# Antibody Fv designs against a DUF1488 protein

The target is a DUF1488 domain-containing protein from Paracoccus.

Target sequence: MTTTTADRNFIEISTCPGKAFFFVSLVADLGVDGEMYRQMVCTGRSYEEAIMRAEKAARAAGVAVVDRVV

Starting Fv: VH: EVQLVESGGGLVQPGGSLRLSCVASGLISDTYIMSWVRQAPGKGLEWVSAIRLRSGRTYYSDSVKGRFTISRDSSMNTLYLQMDSLRVEDTAVYFCARSDGYRSGDYVIYNMYFEYWGQGTLVTVSS VL: QSVVTQPPSVSAAPGQKVTISCSGGSFKEFLFTASWYQQLPGTAPKLLIYDNIFRPSGIPDRFSGSKSGTSATLDITGLQTGDEADYYCGTFDISLSAVVFGGGTKLTVL

Computed backbone of the complex, before any changes:
Amino acid sequence: MTTTTADRNFIEISTCPGKAFFFVSLVADLGVDGEMYRQMVCTGRSYEEAIMRAEKAARAAGVAVVDRVV
Amino acid sequence: EVQLVESGGGLVQPGGSLRLSCVASGLISDTYIMSWVRQAPGKGLEWVSAIRLRSGRTYYSDSVKGRFTISRDSSMNTLYLQMDSLRVEDTAVYFCARSDGYRSGDYVIYNMYFEYWGQGTLVTVSS
Amino acid sequence: QSVVTQPPSVSAAPGQKVTISCSGGSFKEFLFTASWYQQLPGTAPKLLIYDNIFRPSGIPDRFSGSKSGTSATLDITGLQTGDEADYYCGTFDISLSAVVFGGGTKLTVL
């Protein structure tokens, strides 16, 4: 079964100890099985803001949200 | 500490060949992208080529495609750039650079920026 | 022509602030994420800023980055003579499967 590379893309929410931000990143397929890239799309100053921004980006891109915070 | 040390630069005539090496120290992982970035005298940075260490897939700028070949040794601590059919416009300092990645399940996820750079090796293509 | 553009030069006196821009006007906002590199005279580039805003360990906080739309900015405050260098922005371009660099900005400290 062949899965299209776009089906594996997602928006990731994450954080880093000691930082005042939550990160919202695109994780997207490089067109090769098992290889993806990550780039930060935006941040949130609170978890609620990050969730809201992540859901907006995910809807625009037609992908799921993966939450690494919880 | 991560170090990248390039070697193999020198003077070569147009149409000639040269092979560059980059030796990496520190933790070696198959989740890295290794790249060559060059800088002609007085000019800016130009990405040349990359290899994704896990898959072995290679990528080249249009300016070098078909003439340059990037590779690595089996231990992945040495990166090579074979340069054939050299032209005067290939004259530059050639830097080795590393982009990190990490495993997430069956995937490697790459950061698309250059965290570590070597000091460069000069290639001069001149009659 | 570079798909990302930077001013060719900027200058300011010691202690002042400079701002260096990087425009990726052909990128969608969602896909434009900048990294910044300092190249001191005669040396290799060094990463200053990644993911638009973050500093690697060892980079002082007088260097900061930001992004608005398809324009990224590097700010250097408390300017020192040792900051005199070329500064490059870079961004990943999926259509090329490569990082593309701006043309560089020469910072002169007067």

Each chain is numbered sequentially; H: and L: mark the binder's heavy and light chains, and target residues have no prefix. All structures and binding outcomes are predictions from modeled complexes, not measurements.

## Design 1

The L:F30I and L:N52Q variant is compared with the starting Fv, and its predicted binding is about equivalent. The smaller L:I30 keeps V41 but loses L26 and A61, while L:Q52 rests against M40 and hydrogen-bonds to its backbone. Loss and gain may cancel. Neither mutation is kept.

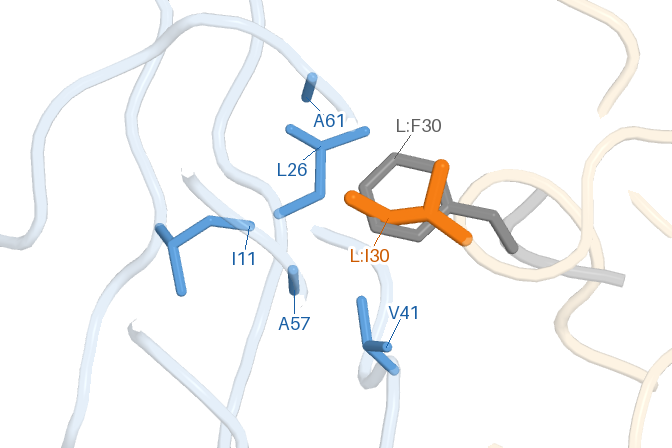
L:F30I near L26, V41 and A61, with the old side chain gray, the new one orange and target residues blue. These views use one predicted model apiece and draw its polar contacts as dashes; some don't hold up in repeat predictions, and the text doesn't count them.

## Design 2

The binder is changed by H:Y107I and H:V108L in CDR-H3, with no net effect on predicted binding. H:I107 retains M36 but gives up R8 and G34. H:L108 preserves the hydrogen bonds to G34 and M36, which use only backbone atoms. The starting Fv remains the running best.

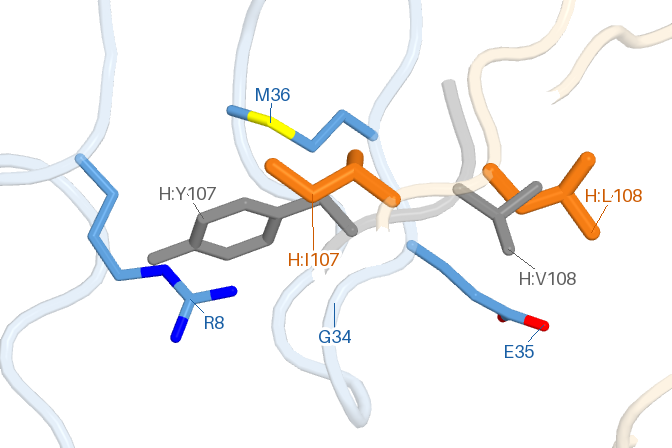
H:Y107I and H:V108L beside R8, G34, E35 and M36.

## Design 3

With H:Y107I alone, modeled engagement with the target likely remains steady. Isoleucine loses R8 but still lies against G34 and M36, suggesting that an aliphatic side chain suffices in this pose. The mutation is not kept.

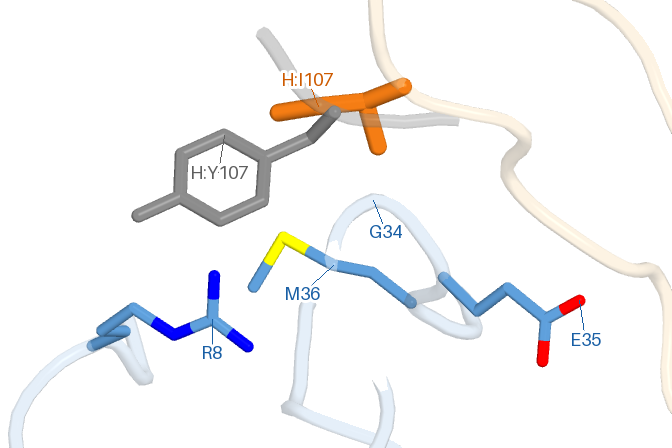
H:Y107I with R8, G34, E35 and M36.

## Design 4

Once H:S104T is introduced in CDR-H3, the predicted interaction persists essentially unaltered. Serine only grazes R68, and threonine has no lasting contact, although H:S55 gains a backbone hydrogen bond to E35. The running best stands.

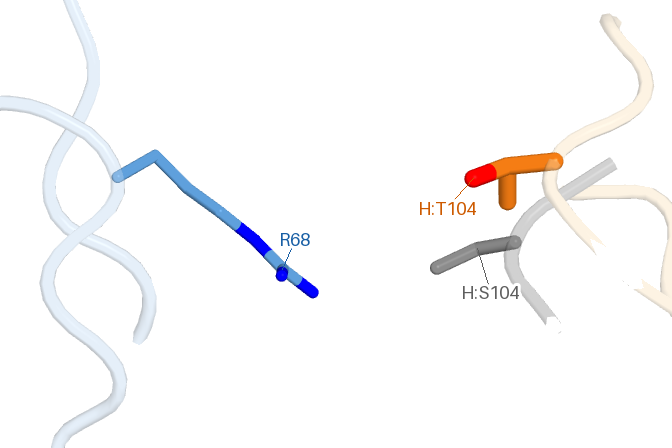
H:S104T with target R68.

## Design 5

The H:Y110R and L:T33S variant is predicted to bind better than the running best. In CDR-H3, H:R110 replaces a hydrogen bond to the acidic E35 with a salt bridge, keeping its backbone pairing with M36 but not R38. In CDR-L1, L:S33 leaves Q39 and M40 for Y37.

The binder repositions: H:R52 gains a salt bridge to D33, and H:Y107 reaches F10. Charge pairing may help, but neither mutation is isolated. Both are carried forward.

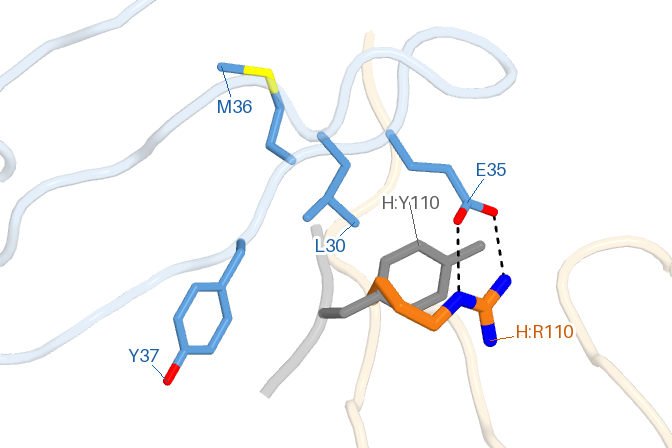
H:Y110R among L30, E35, M36 and Y37.

## Design 6

CDR-L1 is changed by L:F30Q and L:L31S, and no net effect on binding is predicted. In the current pose, L:F30 contacts A28 and L:L31 only brushes the target. Neither polar replacement holds a contact, but there seems to be little to lose. Neither is kept.

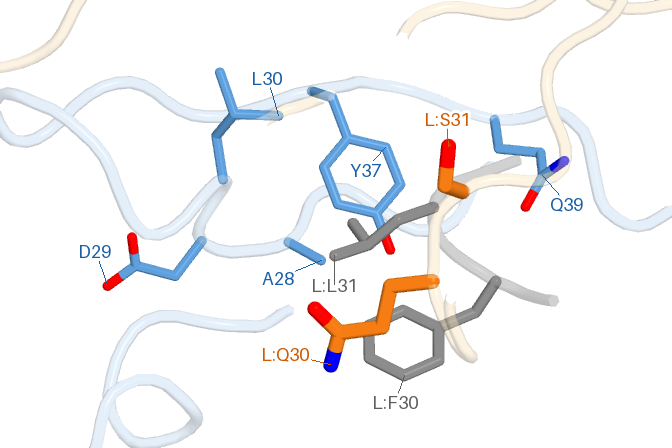
L:F30Q and L:L31S near A28, L30 and Y37.

## Design 7

The H:Y107T variant's modeled engagement likely fades. Tyrosine lies against F10 and M36 and hydrogen-bonds to R68, whereas threonine retains only M36. It is probably too short to span this surface, and a new hydrogen bond from H:Y102 to R38 does not appear to compensate. Tyrosine stays.

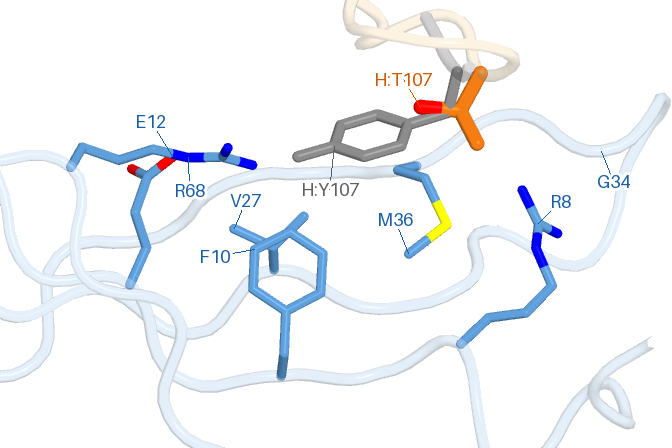
H:Y107T with F10, M36 and R68.

## Design 8

Once H:Y107G and H:R110Y are introduced, the predicted interaction weakens sharply. Glycine gives up F10, M36 and R68. H:Y110 regains backbone pairing with R38 but cannot form a salt bridge to E35, and H:R52 leaves D33 as the binder moves. Design 7 suggests that shrinking H:Y107 contributes, though the effects are not separated here. Both mutations are dropped.

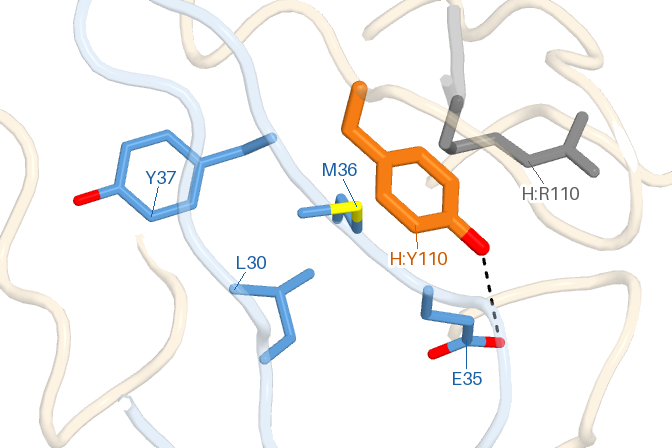
H:R110Y beside L30, E35, M36 and Y37.

## Design 9

Set against the running best, the H:Y107S and L:I53F variant is predicted to bind worse. The pose changes, and H:S107 has only a hydrogen bond to R8 in place of tyrosine's broader contacts. In CDR-L2, L:F53 loses a marginal contact with M40. Reduced bulk at H:107 is again a plausible cause. Neither mutation is kept.

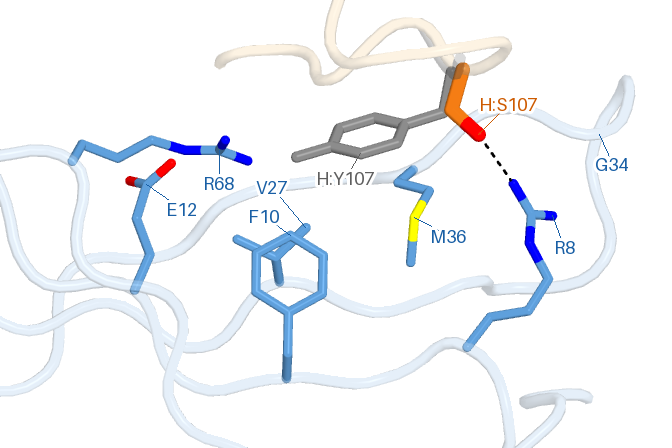
H:Y107S with R8, F10, M36 and R68.

## Design 10

The binder is changed by H:S104G and L:L31I, and a large impairment in predicted binding follows. Both original residues sit at the fringe, H:S104 by R68 and L:L31 by A28, L30 and Y37. The variant cannot be placed reliably on the target, so contacts do not explain the loss. The running best stands.

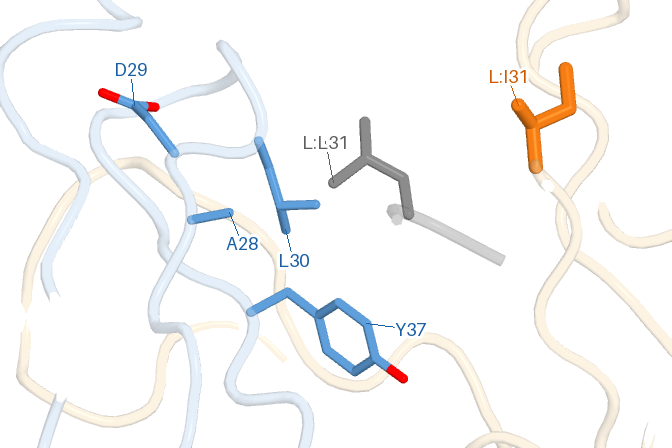
L:L31I overlaid on the earlier design's pose, near A28, D29, L30 and Y37.

## Design 11

With H:R110Y and L:I94Q, modeled engagement likely intensifies. In CDR-L3, L:Q94 exchanges a nonpolar contact with L30 for hydrogen bonds to Y37 and the D29 backbone, and also lies against Y37. Its amide appears well suited to these polar groups.

H:Y110 recovers backbone pairing with R38, and the pose moves so that H:R52 again rests on L30 and E35. The gain cannot be assigned to either mutation alone. Both are carried forward, alongside L:T33S.

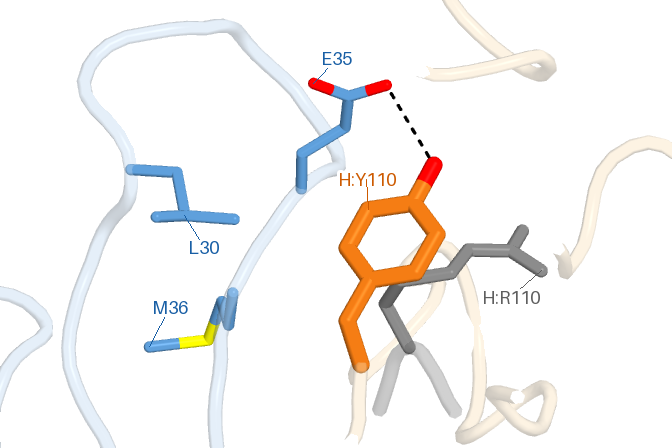
H:R110Y with L30, E35 and M36.

## Design 12

Once H:Y107M is introduced, the predicted interaction stays about the same. Methionine covers R8, G34 and M36 as tyrosine does, but lacks the hydrogen bond to R8. Surface coverage seems to matter more than that bond. Tyrosine is retained.

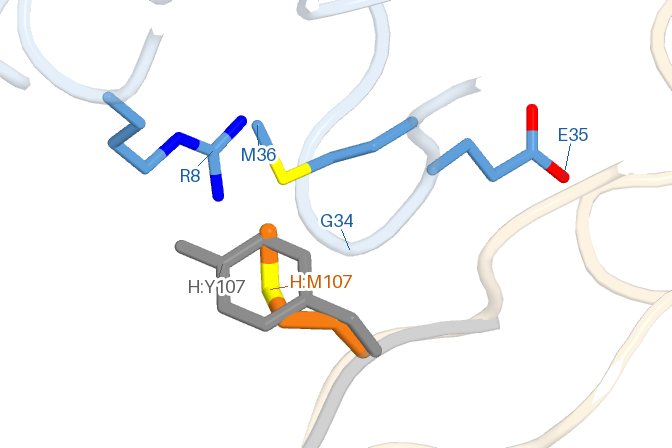
H:Y107M beside R8, G34, E35 and M36.

## Design 13

The H:V108I and L:F92S variant is predicted to bind far worse than the running best. H:I108 keeps its backbone pairing, but L:S92 in CDR-L3 loses both L30 and Y37. Hydrogen bonds from L:Q94 to D29 and L:D51 to M40 also disappear. Removing the phenyl ring is the likelier cause, though it is not tested alone. Both mutations are dropped.

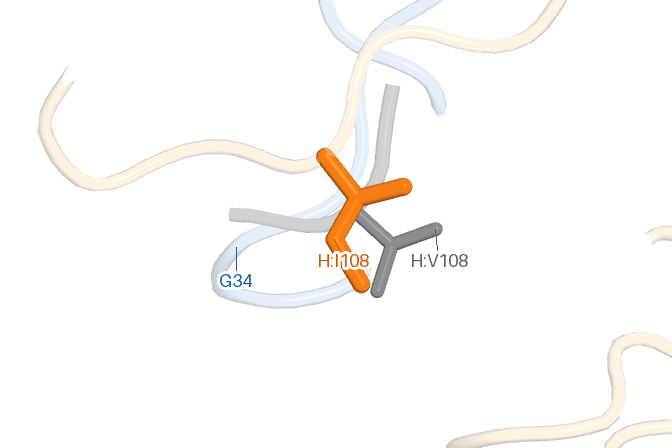
H:V108I next to G34.

## Design 14

The binder is changed by H:Y107R, with no net effect on expected binding. Arginine loses the like-charged R8 but still covers G34 and M36, presumably through its long aliphatic stem. The running best is unchanged.

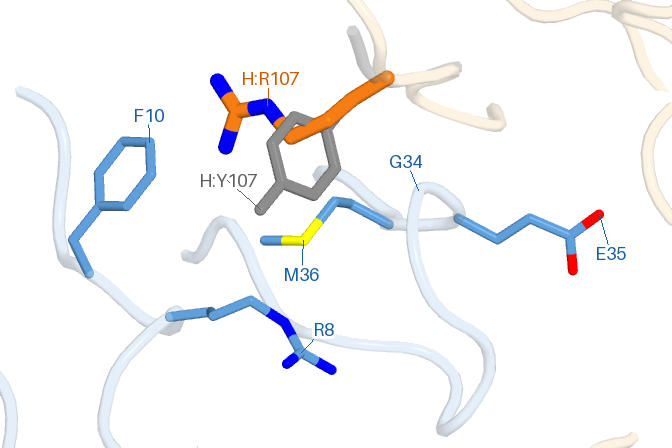
H:Y107R with R8, F10, G34 and M36.

## Design 15

With H:Y110M and L:F92A, modeled engagement likely fades severely. H:M110 still touches L30 and E35, but loses the hydrogen bond to E35 and backbone pairing with R38. L:A92 keeps Y37 without reaching L30, and H:I109 loses contact with M36 and Y37. Either mutation could be responsible, and neither is kept.

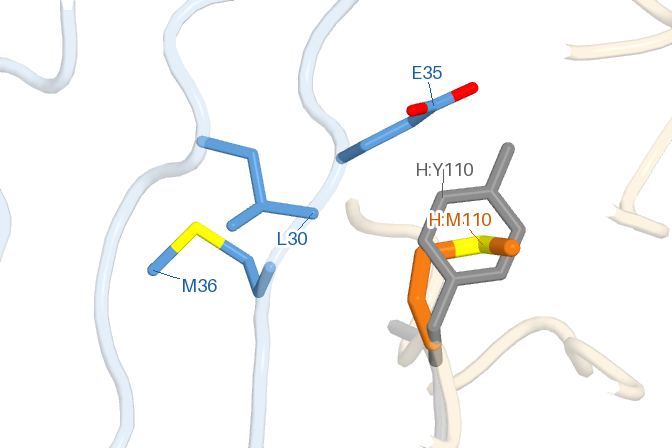
H:Y110M beside L30, E35 and M36.

## Design 16

Once L:L31D is introduced, the predicted interaction strengthens. Leucine and aspartate make the same backbone hydrogen bond to Q39, so the contacts do not explain the gain. The mutation joins the running best.

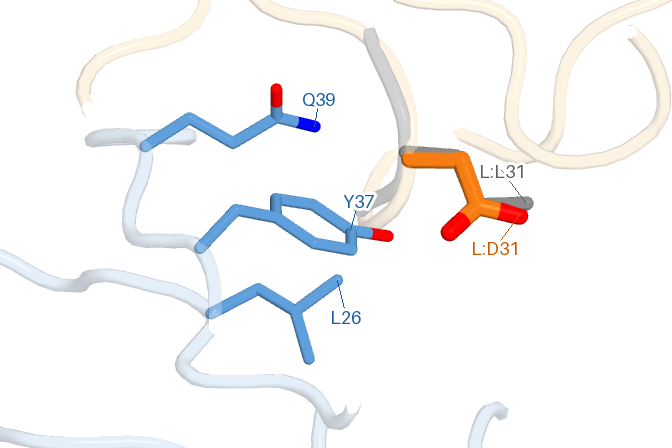
L:L31D near L26, Y37 and Q39.

## Design 17

The L:S33N and L:F92H variant is compared with the running best, and its predicted binding is far worse. L:N33 preserves the contacts with Q39 and M40, while L:H92 keeps Y37 but loses L30. A smaller, more polar ring may suit that leucine poorly, although a cost from asparagine cannot be excluded. Both mutations are dropped.

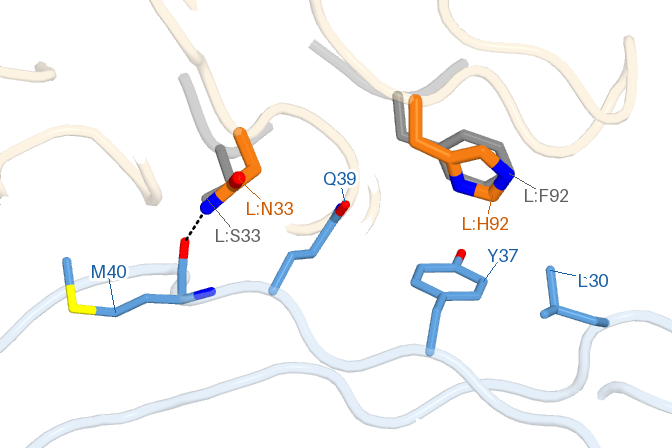
L:F92H and L:S33N with L30, Y37, Q39 and M40.

## Final design

Design 16 is the overall best, differing from the start by L:L31D, L:T33S and L:I94Q. It is predicted to bind far better than the starting Fv, with moderate confidence in the modeled interface.

Final Fv: VH: EVQLVESGGGLVQPGGSLRLSCVASGLISDTYIMSWVRQAPGKGLEWVSAIRLRSGRTYYSDSVKGRFTISRDSSMNTLYLQMDSLRVEDTAVYFCARSDGYRSGDYVIYNMYFEYWGQGTLVTVSS VL: QSVVTQPPSVSAAPGQKVTISCSGGSFKEFDFSASWYQQLPGTAPKLLIYDNIFRPSGIPDRFSGSKSGTSATLDITGLQTGDEADYYCGTFDQSLSAVVFGGGTKLTVL

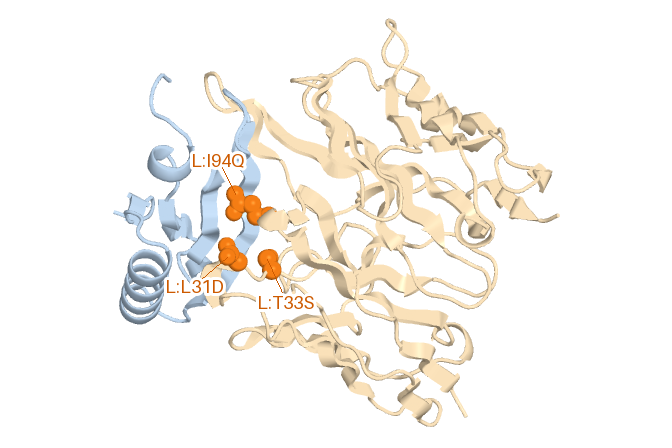
The final complex, with the target pale blue, the binder pale orange and side chains that differ from the start as orange spheres.

## What the predictions favor

The predictions favor a CDR-H3 that pairs with the target backbone at G34, M36 and R38 through H:V108 and H:Y110, with H:I109 packed alongside. The acidic E35 is met by H:R52, H:S55 and a hydrogen-bond donor at H:110, where tyrosine and arginine each appear in an improved design.

At H:107, the models prefer enough bulk to cover M36 and its surroundings. Isoleucine, methionine and arginine match tyrosine. Designs with threonine, serine or glycine fare worse, though these all start from the shifted pose and only threonine is tested alone.

On the light chain, the favored combination is aspartate at L:31, serine at L:33 beside Q39 and M40, and glutamine at L:94 bonding to D29 and Y37. Only the aspartate's benefit is isolated. Finally, the predictions favor keeping the large nonpolar ring of L:F92 against L30 and Y37 and avoiding smaller or more polar residues there: every replacement, each paired with another mutation, loses L30 and comes with a large drop in predicted binding.